Engineer: What should a binder offer an arginine that sits on a strand with a lysine two places further along? That feature stands out on this target, a toxin co-regulated pilus biosynthesis Q family protein from Betaproteobacteria.
Target: MLQLVPGKGRISAALRDYAKANGWELAWEMERDFPIDYPATFSGTFLEVMEQVAKSLQNTDTPIRIKVYEANKVIRVIHATR
Starting antibody, heavy then light variable domain: VH: EVQLVQSGAEVKKPGESLKISCKGSGYDFTGYWIGWVRQMPGEGLEWLGIIHPSDSETKYSPSFQGQVTISVDKSINTAYLHWSSLKASDTAMYFCARDSGLSGLEYEDNNYFGPWGQGTLVTVSS VL: EIQMTQSPSTLSASVGDRVTITCRASQSISNFLAWYQQKPGKAPKLLIYKASTLQSGVPSRFSASGSGTEFTLTISGLQPDDFATYYCQQYLSSLLAFGQGTKVEIK

Folding the sequences together gives this model.
């Protein structure tokens, strides 16, 4: 379960901490990082939560892509091409 | 229901160009890899390449690098396989397939294929 | 490049038989292996992923095991619908590779 709390840091830090807690490494490879603007709670397996996060961010002005390396348990968050 | 619908059979001559299509429906087209697979008459399956519609990132089998072009038009949820100059040895059945990952996650080491298109038979003869 | 070799190339069997198909990888692929069934003129159908996990809707008479370099697909109590060609596929690397196939024929 991942909880995003407005005003309590940035998306990259929340996702990195969540990944670490689940045995994954998260690399934030975007130049831009974002404050948490809206409360959200995501439930499920780790990858199901990451799917929900990816979908929620696709509805913003900041399209992202999430690459998964399941063998090494690595997540890369990168800028979607315009 | 997830569906991949491919364009119809083609009969061509060597040297002609050809573009065959694979239209996805019933899912978020931009959220999954699409792969192309060749099957020559009486033979096994051969991977050609995969493309992610979100950014057109493409990975080709070394055996087919430079021989075909894989592309997408995400405005119409369609992937393409394109030859600029067909050879008789291109005669085969061609399948498209979608990866089995979660939508919006691009698996770099989890590309196995659940949904498949019905196939497009390409015949190249003089 | 990871090469996948299947054995046997062709297998004759009767309804009710237990059949086993082997797939060997040229280097370790951990459990990143899928099995497909294909009937003539049709698209392949996913049976197994992660070496041993049955895809939804696949009959329980299908099972699979293996890790590293050696993998098996087993059909316990072969049915008429099971006469087909079976392919393994590695997906550890983005350079995907299929085995050459195993045709299961009626004896």
């Amino acid at each position: 379960m991942l909880q995003l709390v407005p005003g309590k840091g940035r998306i990259s830090a929340a996702l990195r901490d969540y990944a670490k807690a689940n045995g994954w490494e998260l690399a934030w490879e975007m130049e831009r990082d974002f404050p948490i603007d809206y409360p959200a709670t995501f439930s499920g397996t780790f990858l199901e939560v990451m799917e929900q996060v990816a979908k929620s961010l696709q509805n913003t002005d900041t399209p992202i892509r999430i690459k998964v390396y399941e063998a090494n348990k690595v997540i890369r968050v990168i800028h979607a091409t315009r | 229901e997830v569906q991949l619908v491919q364009s119809g059979a083609e009969v061509k001559k060597p040297g002609e160009s050809l573009k065959i299509s694979c239209k996805g429906s019933g899912y978020d087209f931009t959220g999954y890899w699409i792969g192309w697979v060749r099957q020559m008459p009486g033979e096994g399956l051969e991977w050609l390449g995969i493309i992610h519609p979100s950014d057109s990132e493409t990975k080709y089998s070394p055996s087919f690098q430079g021989q075909v072009t894989i592309s997408v038009d995400k405005s119409i949820n369609t992937a393409y396989l394109h030859w600029s100059s067909l050879k008789a040895s291109d005669t085969a059945m061609y399948f498209c397939a979608r990866d089995s990952g979660l939508s919006g996650l691009e698996y770099e080491d989890n590309n196995y294929f659940g949904p498949w298109g019905q196939g497009t038979l390409v015949t190249v003869s003089s | 490049e990871i090469q996948m070799t299947q054995s046997p190339s062709t297998l004759s069997a009767s309804v009710g038989d237990r059949v086993t198909i082997t797939c060997r990888a040229s280097q370790s692929i951990s459990n990143f292996l899928a099995w497909y069934q294909q009937k003539p003129g049709k698209a392949p159908k996913l049976l197994i992923y992660k070496a041993s996990t049955l895809q939804s809707g696949v009959p329980s008479r299908f099972s699979a095991s293996g890790s590293g370099t050696e993998f098996t697909l087993t059909i316990s109590g072969l049915q008429p619908d099971d006469f087909a060609t079976y392919y393994c596929q590695q997906y550890l690397s983005s350079l995907l590779a299929f085995g050459q196939g195993t045709k299961v024929e009626i004896k």

Analyst: Those are the target's Arg65 and Lys67, counting sequentially along each chain. Beside them, a target helix presents Leu47, Glu48, Met50, Glu51 and Lys55, the strand continues through Ile66, Val68 and Tyr69, and a loop adds Glu70 and Ala71. The antibody meets this mostly with heavy CDR-H2 and CDR-H3. Every verdict on binding here is a prediction drawn from how a modelled interface scores; structures and outcomes are all computed, none measured.

Engineer: The first candidate changes CDR-H3 three times: heavy Ser103Asn, Leu105Lys and Glu106Asp. In the parent, Ser103 hydrogen-bonds to target Glu51 through its backbone, Leu105 packs on Leu47, Met50, Glu51, Ile66 and Val68, and Glu106 forms salt bridges with Arg65 and Lys67. How does it fare?

Analyst: It is predicted to be strongly damaging, so the parent stays. The model finds no reliable placement for the variant, leaving no new contacts to read. A plausible reason is that a charged lysine suits the largely greasy pocket around heavy 105 poorly, though the three substitutions can't be separated.

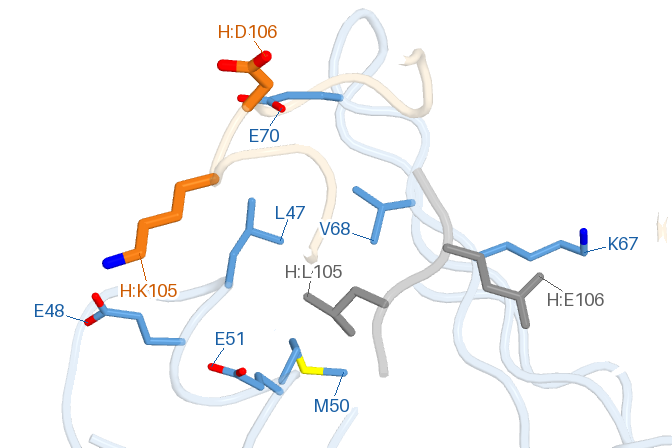
Heavy Leu105Lys and Glu106Asp, laid onto the earlier design's pose, with the old side chains in gray, the new in orange and target residues such as Leu47, Met50 and Lys67 in blue. Throughout, dashed lines are the polar contacts of just the one model drawn; the text counts only contacts that most of the models share.

Engineer: Next, heavy Ser54Ala in CDR-H2 joins Leu105Phe and Asp109Leu in CDR-H3. Ser54 hydrogen-bonds to target Arg65. Asp109 packs on Tyr69 and Glu70, and its side chain hydrogen-bonds to the backbone of Glu70 and Ala71. Does keeping 105 greasy help?

Analyst: Not in this company: the candidate ranks far lower, and the parent is kept. Again the modelled complex doesn't settle. Phenylalanine is bulkier than leucine and may not fit the same space, but the loss of polar groups at 54 and 109 could matter as much.

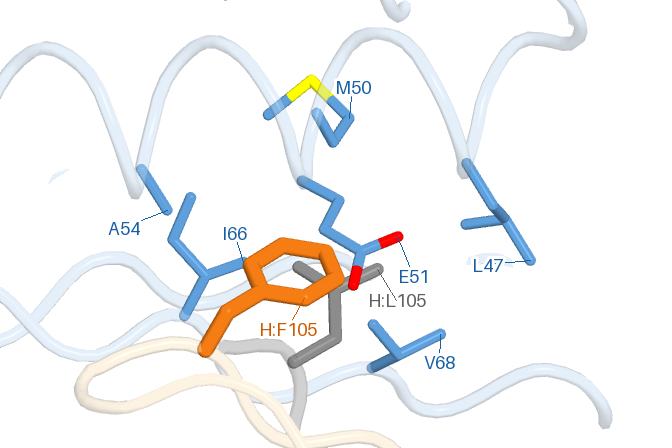
Heavy Leu105Phe near target Leu47, Met50, Glu51, Ile66 and Val68.

Engineer: What about heavy Ser54Gly with Ser103Asp? The first removes the side chain that hydrogen-bonds to Arg65; the second puts an acid where serine offers target Glu51 only a backbone hydrogen bond.

Analyst: The candidate comes out behind in the prediction, by a plain margin, and is dropped. Asp103 keeps the backbone bond and gains a salt bridge with target Lys55. Gly54 merely grazes Arg82, however, and heavy Glu106 loses its salt bridge with Lys67. The gain at Lys55 probably doesn't repay those losses.

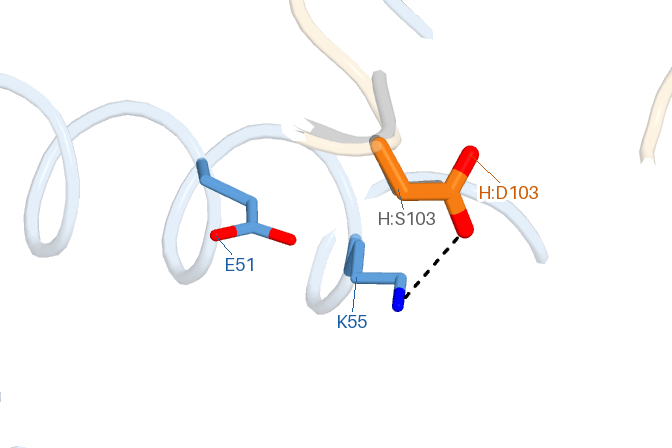
Heavy Ser103Asp beside target Glu51 and Lys55.

Engineer: Two conservative substitutions follow in CDR-H3: heavy Leu102Ile and Asp109Glu. Leu102 packs on target Leu47, Glu48 and Glu51, while Asp109 has the loop contacts described earlier. Are they close enough to pass?

Analyst: No, predicted affinity is much lower, and the parent stands. No trustworthy pose emerges. Each change preserves the chemical class and alters only shape or length, so the fit here may be tight; which of the two does the harm is unknown.

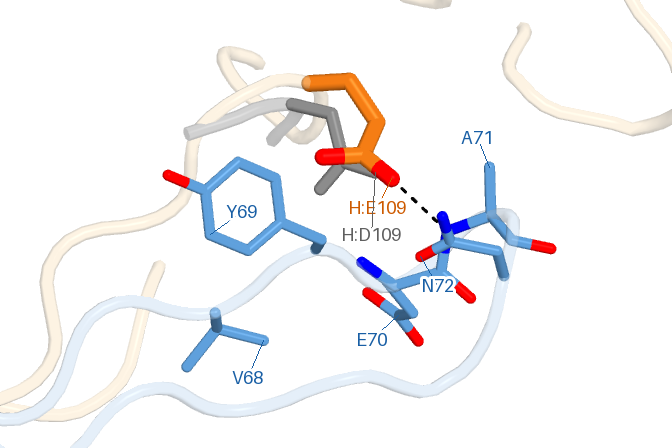
Heavy Asp109Glu near target Tyr69, Glu70 and Ala71.

Engineer: The next candidate combines heavy Ser54Glu, Leu105Lys and Glu106Ile. It adds an acid near Arg65, puts a charge among the greasy contacts of 105, and removes the acid that pairs with Arg65 and Lys67.

Analyst: This one is predicted to be severely damaging, and nothing carries forward. The pose is unreliable once more, so Glu54 can't be judged separately. Lysine at 105 again puts charge against a mostly greasy surface, which is the likeliest problem.

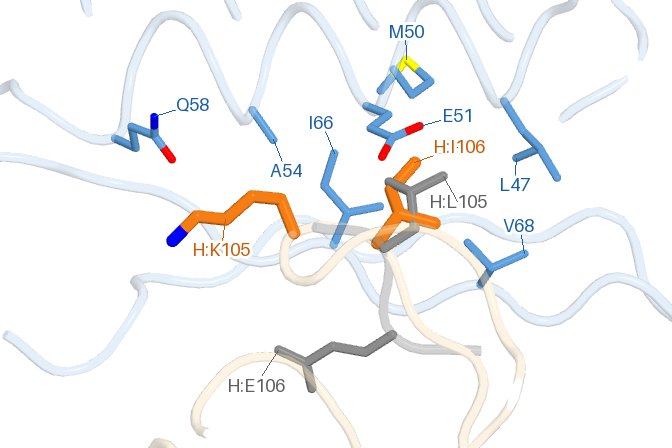
Heavy Leu105Lys and Glu106Ile near target Leu47, Met50, Glu51, Ile66 and Val68.

Engineer: Now heavy Ser54Asp, Ser103Glu and Glu106Lys. The parent has Ser54 hydrogen-bonded to Arg65, Ser103 bonded to Glu51 through its backbone, and Glu106 paired with both Arg65 and Lys67. Isn't a lysine facing Lys67 a risk?

Analyst: It looks like one, yet the candidate comes out ahead in the prediction and becomes the parent. Asp54 packs on and salt-bridges Arg65, and Glu103 adds a salt bridge with Lys55. Lys106 sits near the like-charged Lys67 but keeps its backbone hydrogen bonds to Ile66 and Val68. Heavy Asp55 and Glu57 lose their salt bridges. The new acid-base pairs probably help, though the contacts don't show what Lys106 itself contributes.

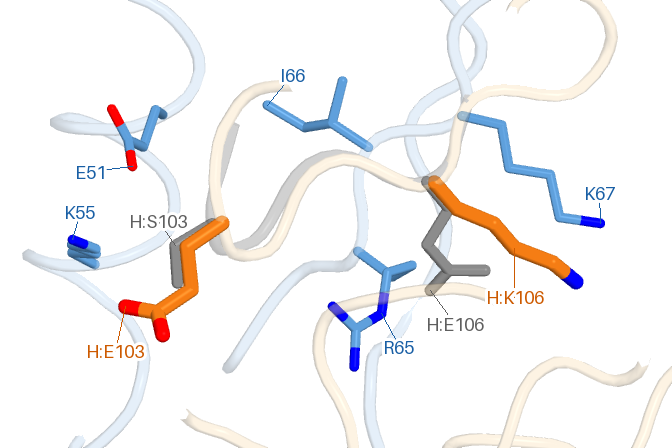
Heavy Ser103Glu and Glu106Lys with target Glu51, Lys55, Arg65 and Lys67.

Engineer: From that parent, the next candidate takes heavy Leu102Val and Leu105Gln, plus light Phe32Tyr in CDR-L1. Both leucines pack as before, and light Phe32 packs on target Glu70 and Ala71.

Analyst: It ranks far lower, so the parent is unchanged. There is no dependable pose to inspect. Glutamine is polar where leucine met greasy neighbors, a reasonable suspect, but the other two substitutions share the blame.

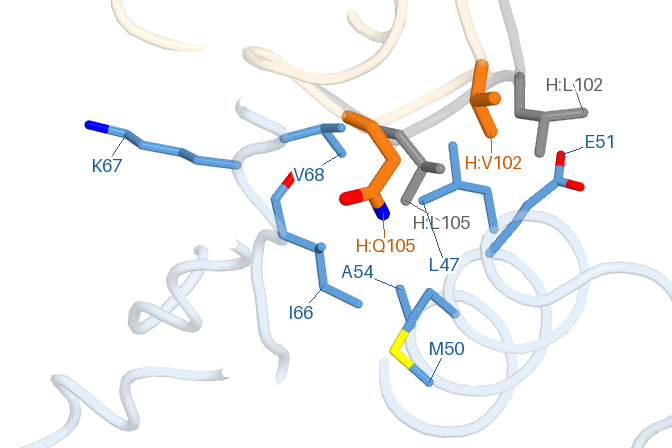
Heavy Leu102Val and Leu105Gln, laid onto the earlier design's pose, near target Leu47, Met50, Ile66 and Val68.

Engineer: Then a smaller pair: heavy Asn110Ser in CDR-H3 and light Leu92Tyr in CDR-L3. Asn110 hydrogen-bonds to and packs on target Glu70; light Leu92 only grazes Ala71.

Analyst: The pair is predicted to be advantageous, and both substitutions join the parent. Ser110 retains the hydrogen bond and packing at Glu70, while light Tyr92 now packs properly on Ala71. The larger aromatic ring may simply cover more of the target there, although the two changes were not tested apart.

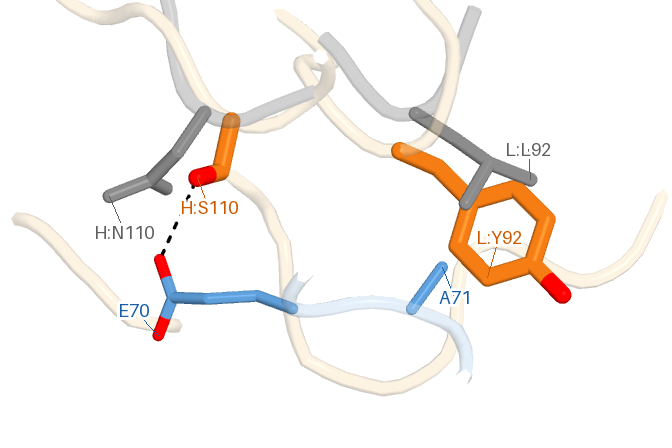
Heavy Asn110Ser and light Leu92Tyr beside target Glu70 and Ala71.

Engineer: Position 105 returns as heavy Leu105Gln, with heavy Lys106Arg and light Tyr92Asn. Leu105 has its five packing partners, Lys106 its backbone bonds to Ile66 and Val68, and light Tyr92 its contact with Ala71.

Analyst: Predicted affinity is much lower, and the parent holds. This time the contacts are readable. Gln105 hydrogen-bonds to the backbone of target Leu47 but packs only on Leu47 and Val68. Arg106 reproduces every contact of Lys106, and light Asn92 touches nothing steadily. Lost greasy packing at 105 is a likely contributor.

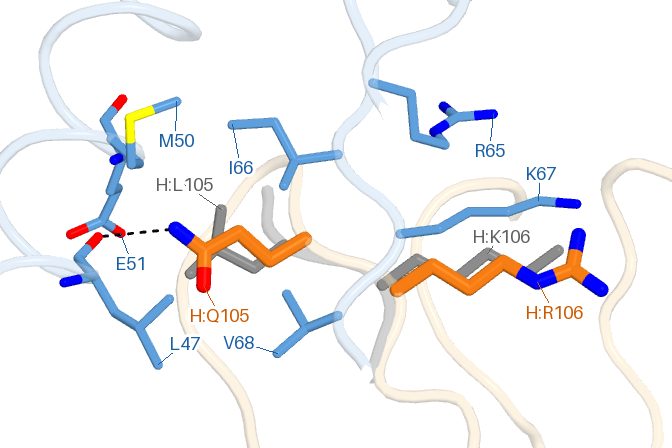
Heavy Leu105Gln and Lys106Arg near target Leu47, Met50, Ile66, Lys67 and Val68.

Engineer: The next three positions have no steady target contact in the parent: heavy His52 in CDR-H2, heavy Asn111 in CDR-H3 and light Tyr91 in CDR-L3. They become heavy His52Phe, heavy Asn111Ile and light Tyr91His. Can they matter?

Analyst: They can: the candidate ranks higher and is the new parent. Phe52 now packs on target Arg65, while Ile111 and light His91 still reach nothing. Elsewhere, heavy Gly104 gains a backbone hydrogen bond to Arg65, Leu105 gives up Met50, and Asp109 sits close to the like-charged Glu70. An aromatic ring against arginine is often favorable, which may explain part of the gain.

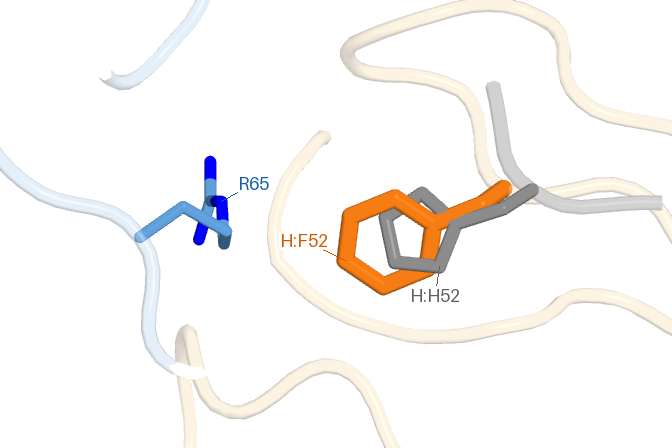
Heavy His52Phe beside target Arg65.

Engineer: Three more positions without steady contact follow: heavy Glu57Asp in CDR-H2, heavy Asp99Thr in CDR-H3 and light Ser93Thr in CDR-L3.

Analyst: The trio is predicted to be tolerated, roughly level with the parent, which is therefore kept. None of the new side chains finds the target, so there is little reason for binding to shift.

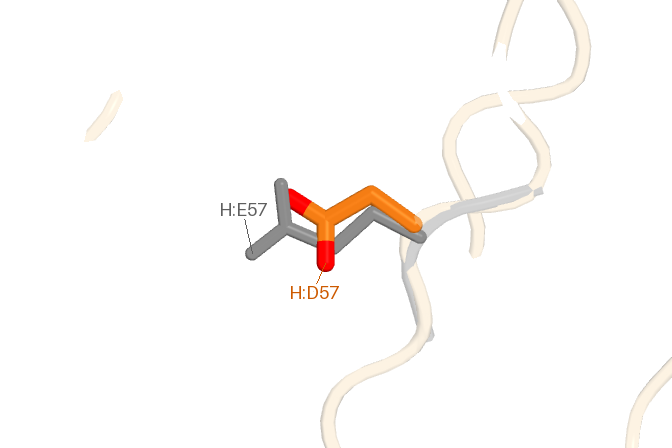
Heavy Glu57Asp, with no target residue close enough to be drawn.

Engineer: Suppose heavy Glu57Asp and light Ser93Thr stay, but heavy Ser100Leu in CDR-H3 replaces the change at 99. Ser100 has no steady contact either.

Analyst: The prediction is essentially neutral, and the parent remains. The three new residues still make no steady contact, although heavy Leu105 recovers its packing on target Met50. That recovery brings no clear benefit.

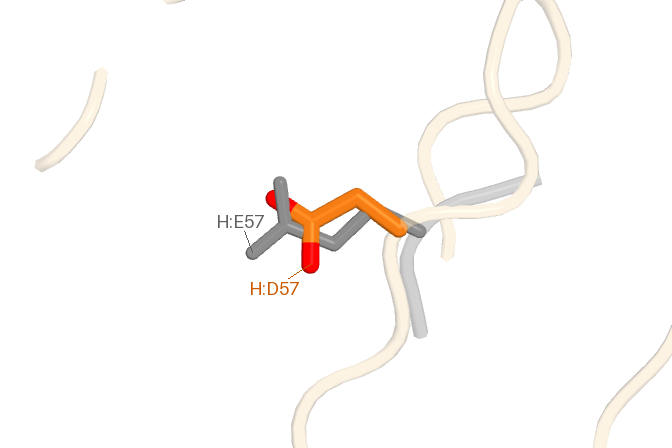
Heavy Glu57Asp in the candidate with heavy Ser100Leu, with no target residue near enough to be drawn.

Engineer: Next come heavy Gly104Ala, heavy Ser110Ile and light Phe32Leu. Gly104 hydrogen-bonds to Arg65 through its backbone, Ser110 bonds to and packs on Glu70, and light Phe32 packs on Glu70 and Ala71.

Analyst: The candidate falls plainly behind in the prediction and is set aside. Ala104 only brushes target Ala54, Arg65 and Ile66. Ile110 packs on Glu70 and Ala71 without a hydrogen bond, light Leu32 just grazes Ala71, and light Tyr92 loses Ala71. Weaker hold on the Glu70 loop is a fair inference, even though heavy Leu105 regains Met50.

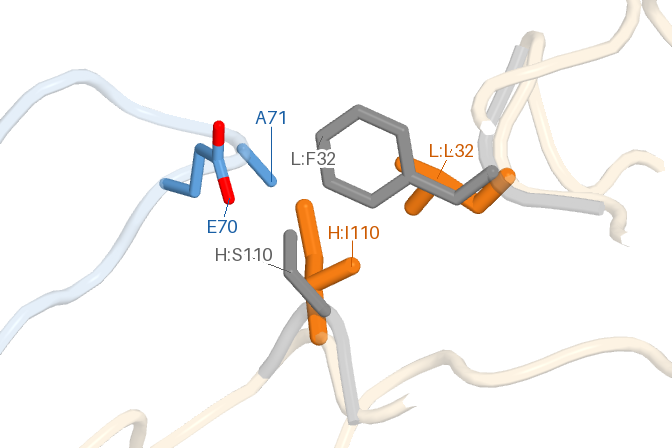
Heavy Ser110Ile and light Phe32Leu near target Glu70 and Ala71.

Engineer: What if only heavy Glu57Asp and Asp99Thr are made, leaving light Ser93 alone? Neither heavy residue steadily touches the target.

Analyst: Predicted affinity is about the same, and the parent is retained. Asp57 and Thr99 remain out of contact. Heavy Gly104 loses its backbone bond to Arg65 in this model, with no clear cost, so that bond may not be decisive.

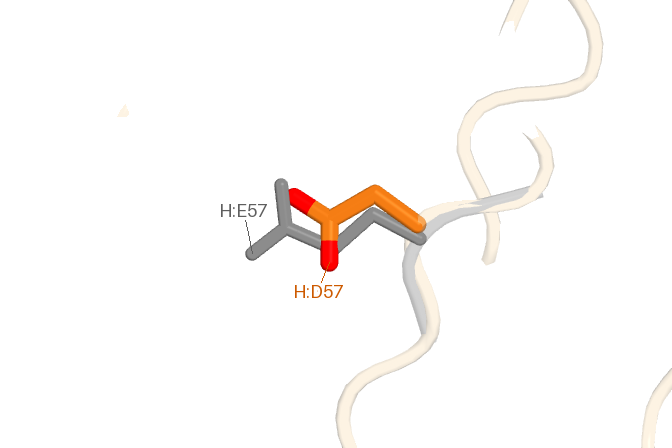
Heavy Glu57Asp in the candidate with heavy Asp99Thr, with no target residue close enough to be drawn.

Engineer: Heavy Asp55Glu and Ser110Gly come next. Asp55 now merely grazes target Thr81, while Ser110 still bonds to Glu70. Would a longer acid reach Arg65?

Analyst: It does reach, yet the candidate ranks level with the parent, which stays. Glu55 forms a salt bridge with Arg65, but Gly110 barely meets Glu70. Heavy Tyr107 picks up packing on Glu70, and heavy Glu103 comes near the like-charged Glu51. Gains and losses may cancel.

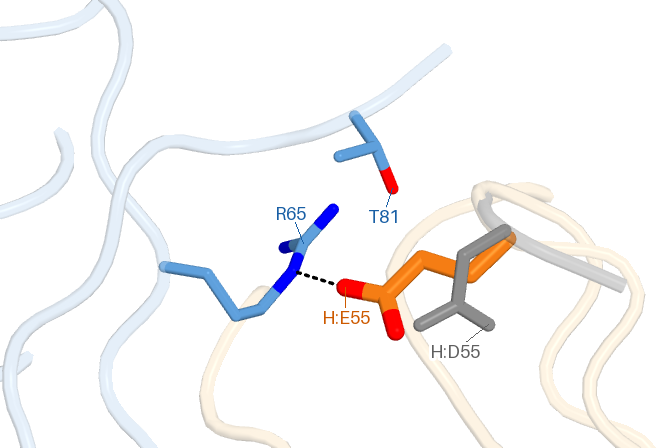
Heavy Asp55Glu near target Arg65 and Thr81.

Engineer: Now heavy Asp109Tyr with light Phe32Tyr. Asp109 packs on Tyr69 and Glu70 and bonds to the loop backbone, but also sits near Glu70's like charge. Light Phe32 packs on Glu70 and Ala71.

Analyst: The prediction is strongly damaging, and the parent survives. Tyr109 packs only on target Tyr69, light Tyr32 only on Ala71, and light Tyr92 loses Ala71. Losing Asp109's hydrogen bonds to the loop probably outweighs relief from the like charge, though light Tyr32 may contribute.

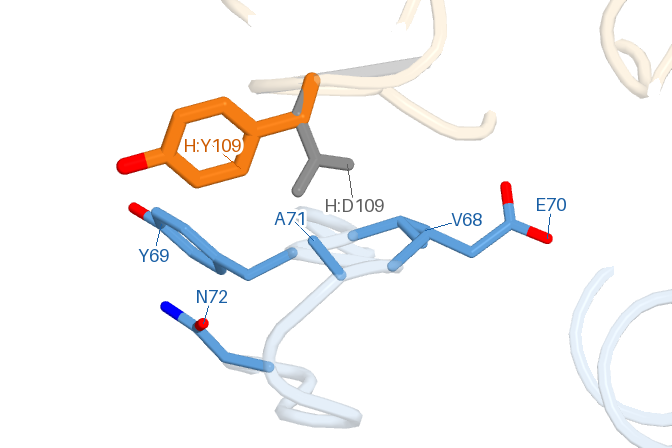
Heavy Asp109Tyr near target Tyr69, Glu70 and Ala71.

Engineer: And heavy Phe52Leu, Leu102Asn and Tyr107Phe? Phe52 packs on Arg65, Leu102 on Leu47, Glu48 and Glu51, and Tyr107 on Val68.

Analyst: This candidate ranks far lower and is not carried forward. Leu52 only grazes Lys67, and Asn102 packs on Glu51 alone. Phe107 packs on Leu47 and Val68, and heavy Leu105 regains Met50, but the Gly104 bond to Arg65 disappears. Reduced packing at 52 and 102 is the likely cause, with their shares unresolved.

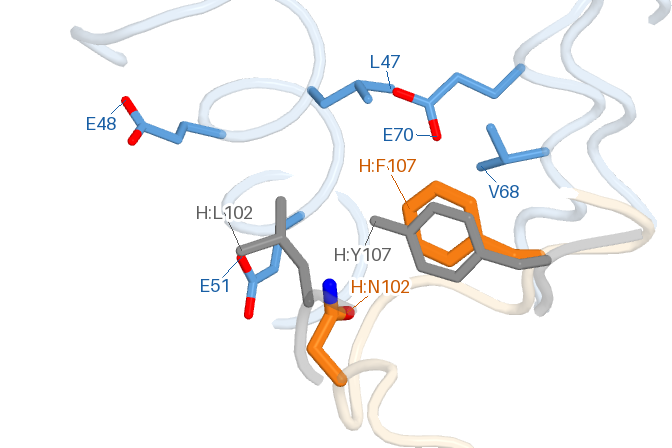
Heavy Leu102Asn and Tyr107Phe near target Leu47, Glu48, Glu51 and Val68.

Engineer: So which design finishes on top?

Analyst: The parent built up to heavy His52Phe, heavy Asn111Ile and light Tyr91His, which also carries heavy Ser54Asp, Ser103Glu, Glu106Lys and Asn110Ser, and light Leu92Tyr. Its predicted affinity is far higher than the starting design's.
Final design, heavy then light: VH: EVQLVQSGAEVKKPGESLKISCKGSGYDFTGYWIGWVRQMPGEGLEWLGIIFPDDSETKYSPSFQGQVTISVDKSINTAYLHWSSLKASDTAMYFCARDSGLEGLKYEDSIYFGPWGQGTLVTVSS VL: EIQMTQSPSTLSASVGDRVTITCRASQSISNFLAWYQQKPGKAPKLLIYKASTLQSGVPSRFSASGSGTEFTLTISGLQPDDFATYYCQQHYSSLLAFGQGTKVEIK

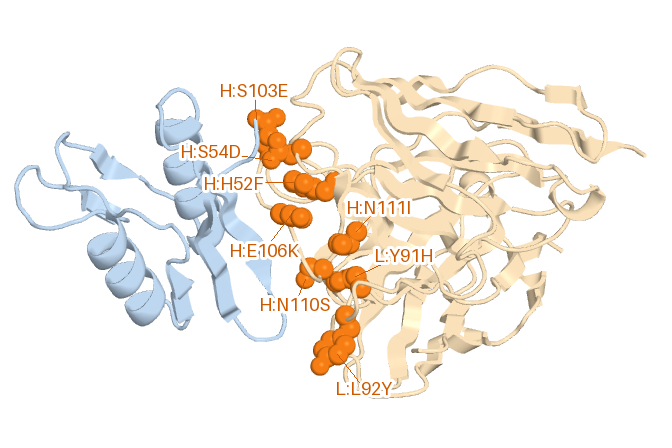
The whole final complex, with the target in pale blue, the binder in pale orange and the side chains that differ from the start as orange spheres.

Engineer: What does this target want from a binder?

Analyst: The predictions favor acid and an aromatic ring around target Arg65: heavy Asp54 and Phe52 supply them. Heavy Glu103 can pair with Lys55, though an acid there also appears in a losing candidate. Heavy 102 and 105 favor leucine; every replacement tried falls far behind, always alongside other changes, so avoid polar or reshaped side chains there. Heavy 106 is less settled: lysine appears in the best design despite neighboring Lys67, while its backbone bonds the strand. Heavy Glu108, never varied, pairs with Lys67.

At the Glu70 loop, keep heavy Asp109, whose substitutes all sit in far weaker candidates. A small polar serine serves at heavy 110, glycine looks tolerable, and isoleucine is doubtful. Light Phe32 and Tyr92 favor aromatic packing, and light Lys50 pairs with Glu70. Heavy 57, 99 and 100 and light 93 make no steady contact in the final design, and the changes tried there leave the prediction about level.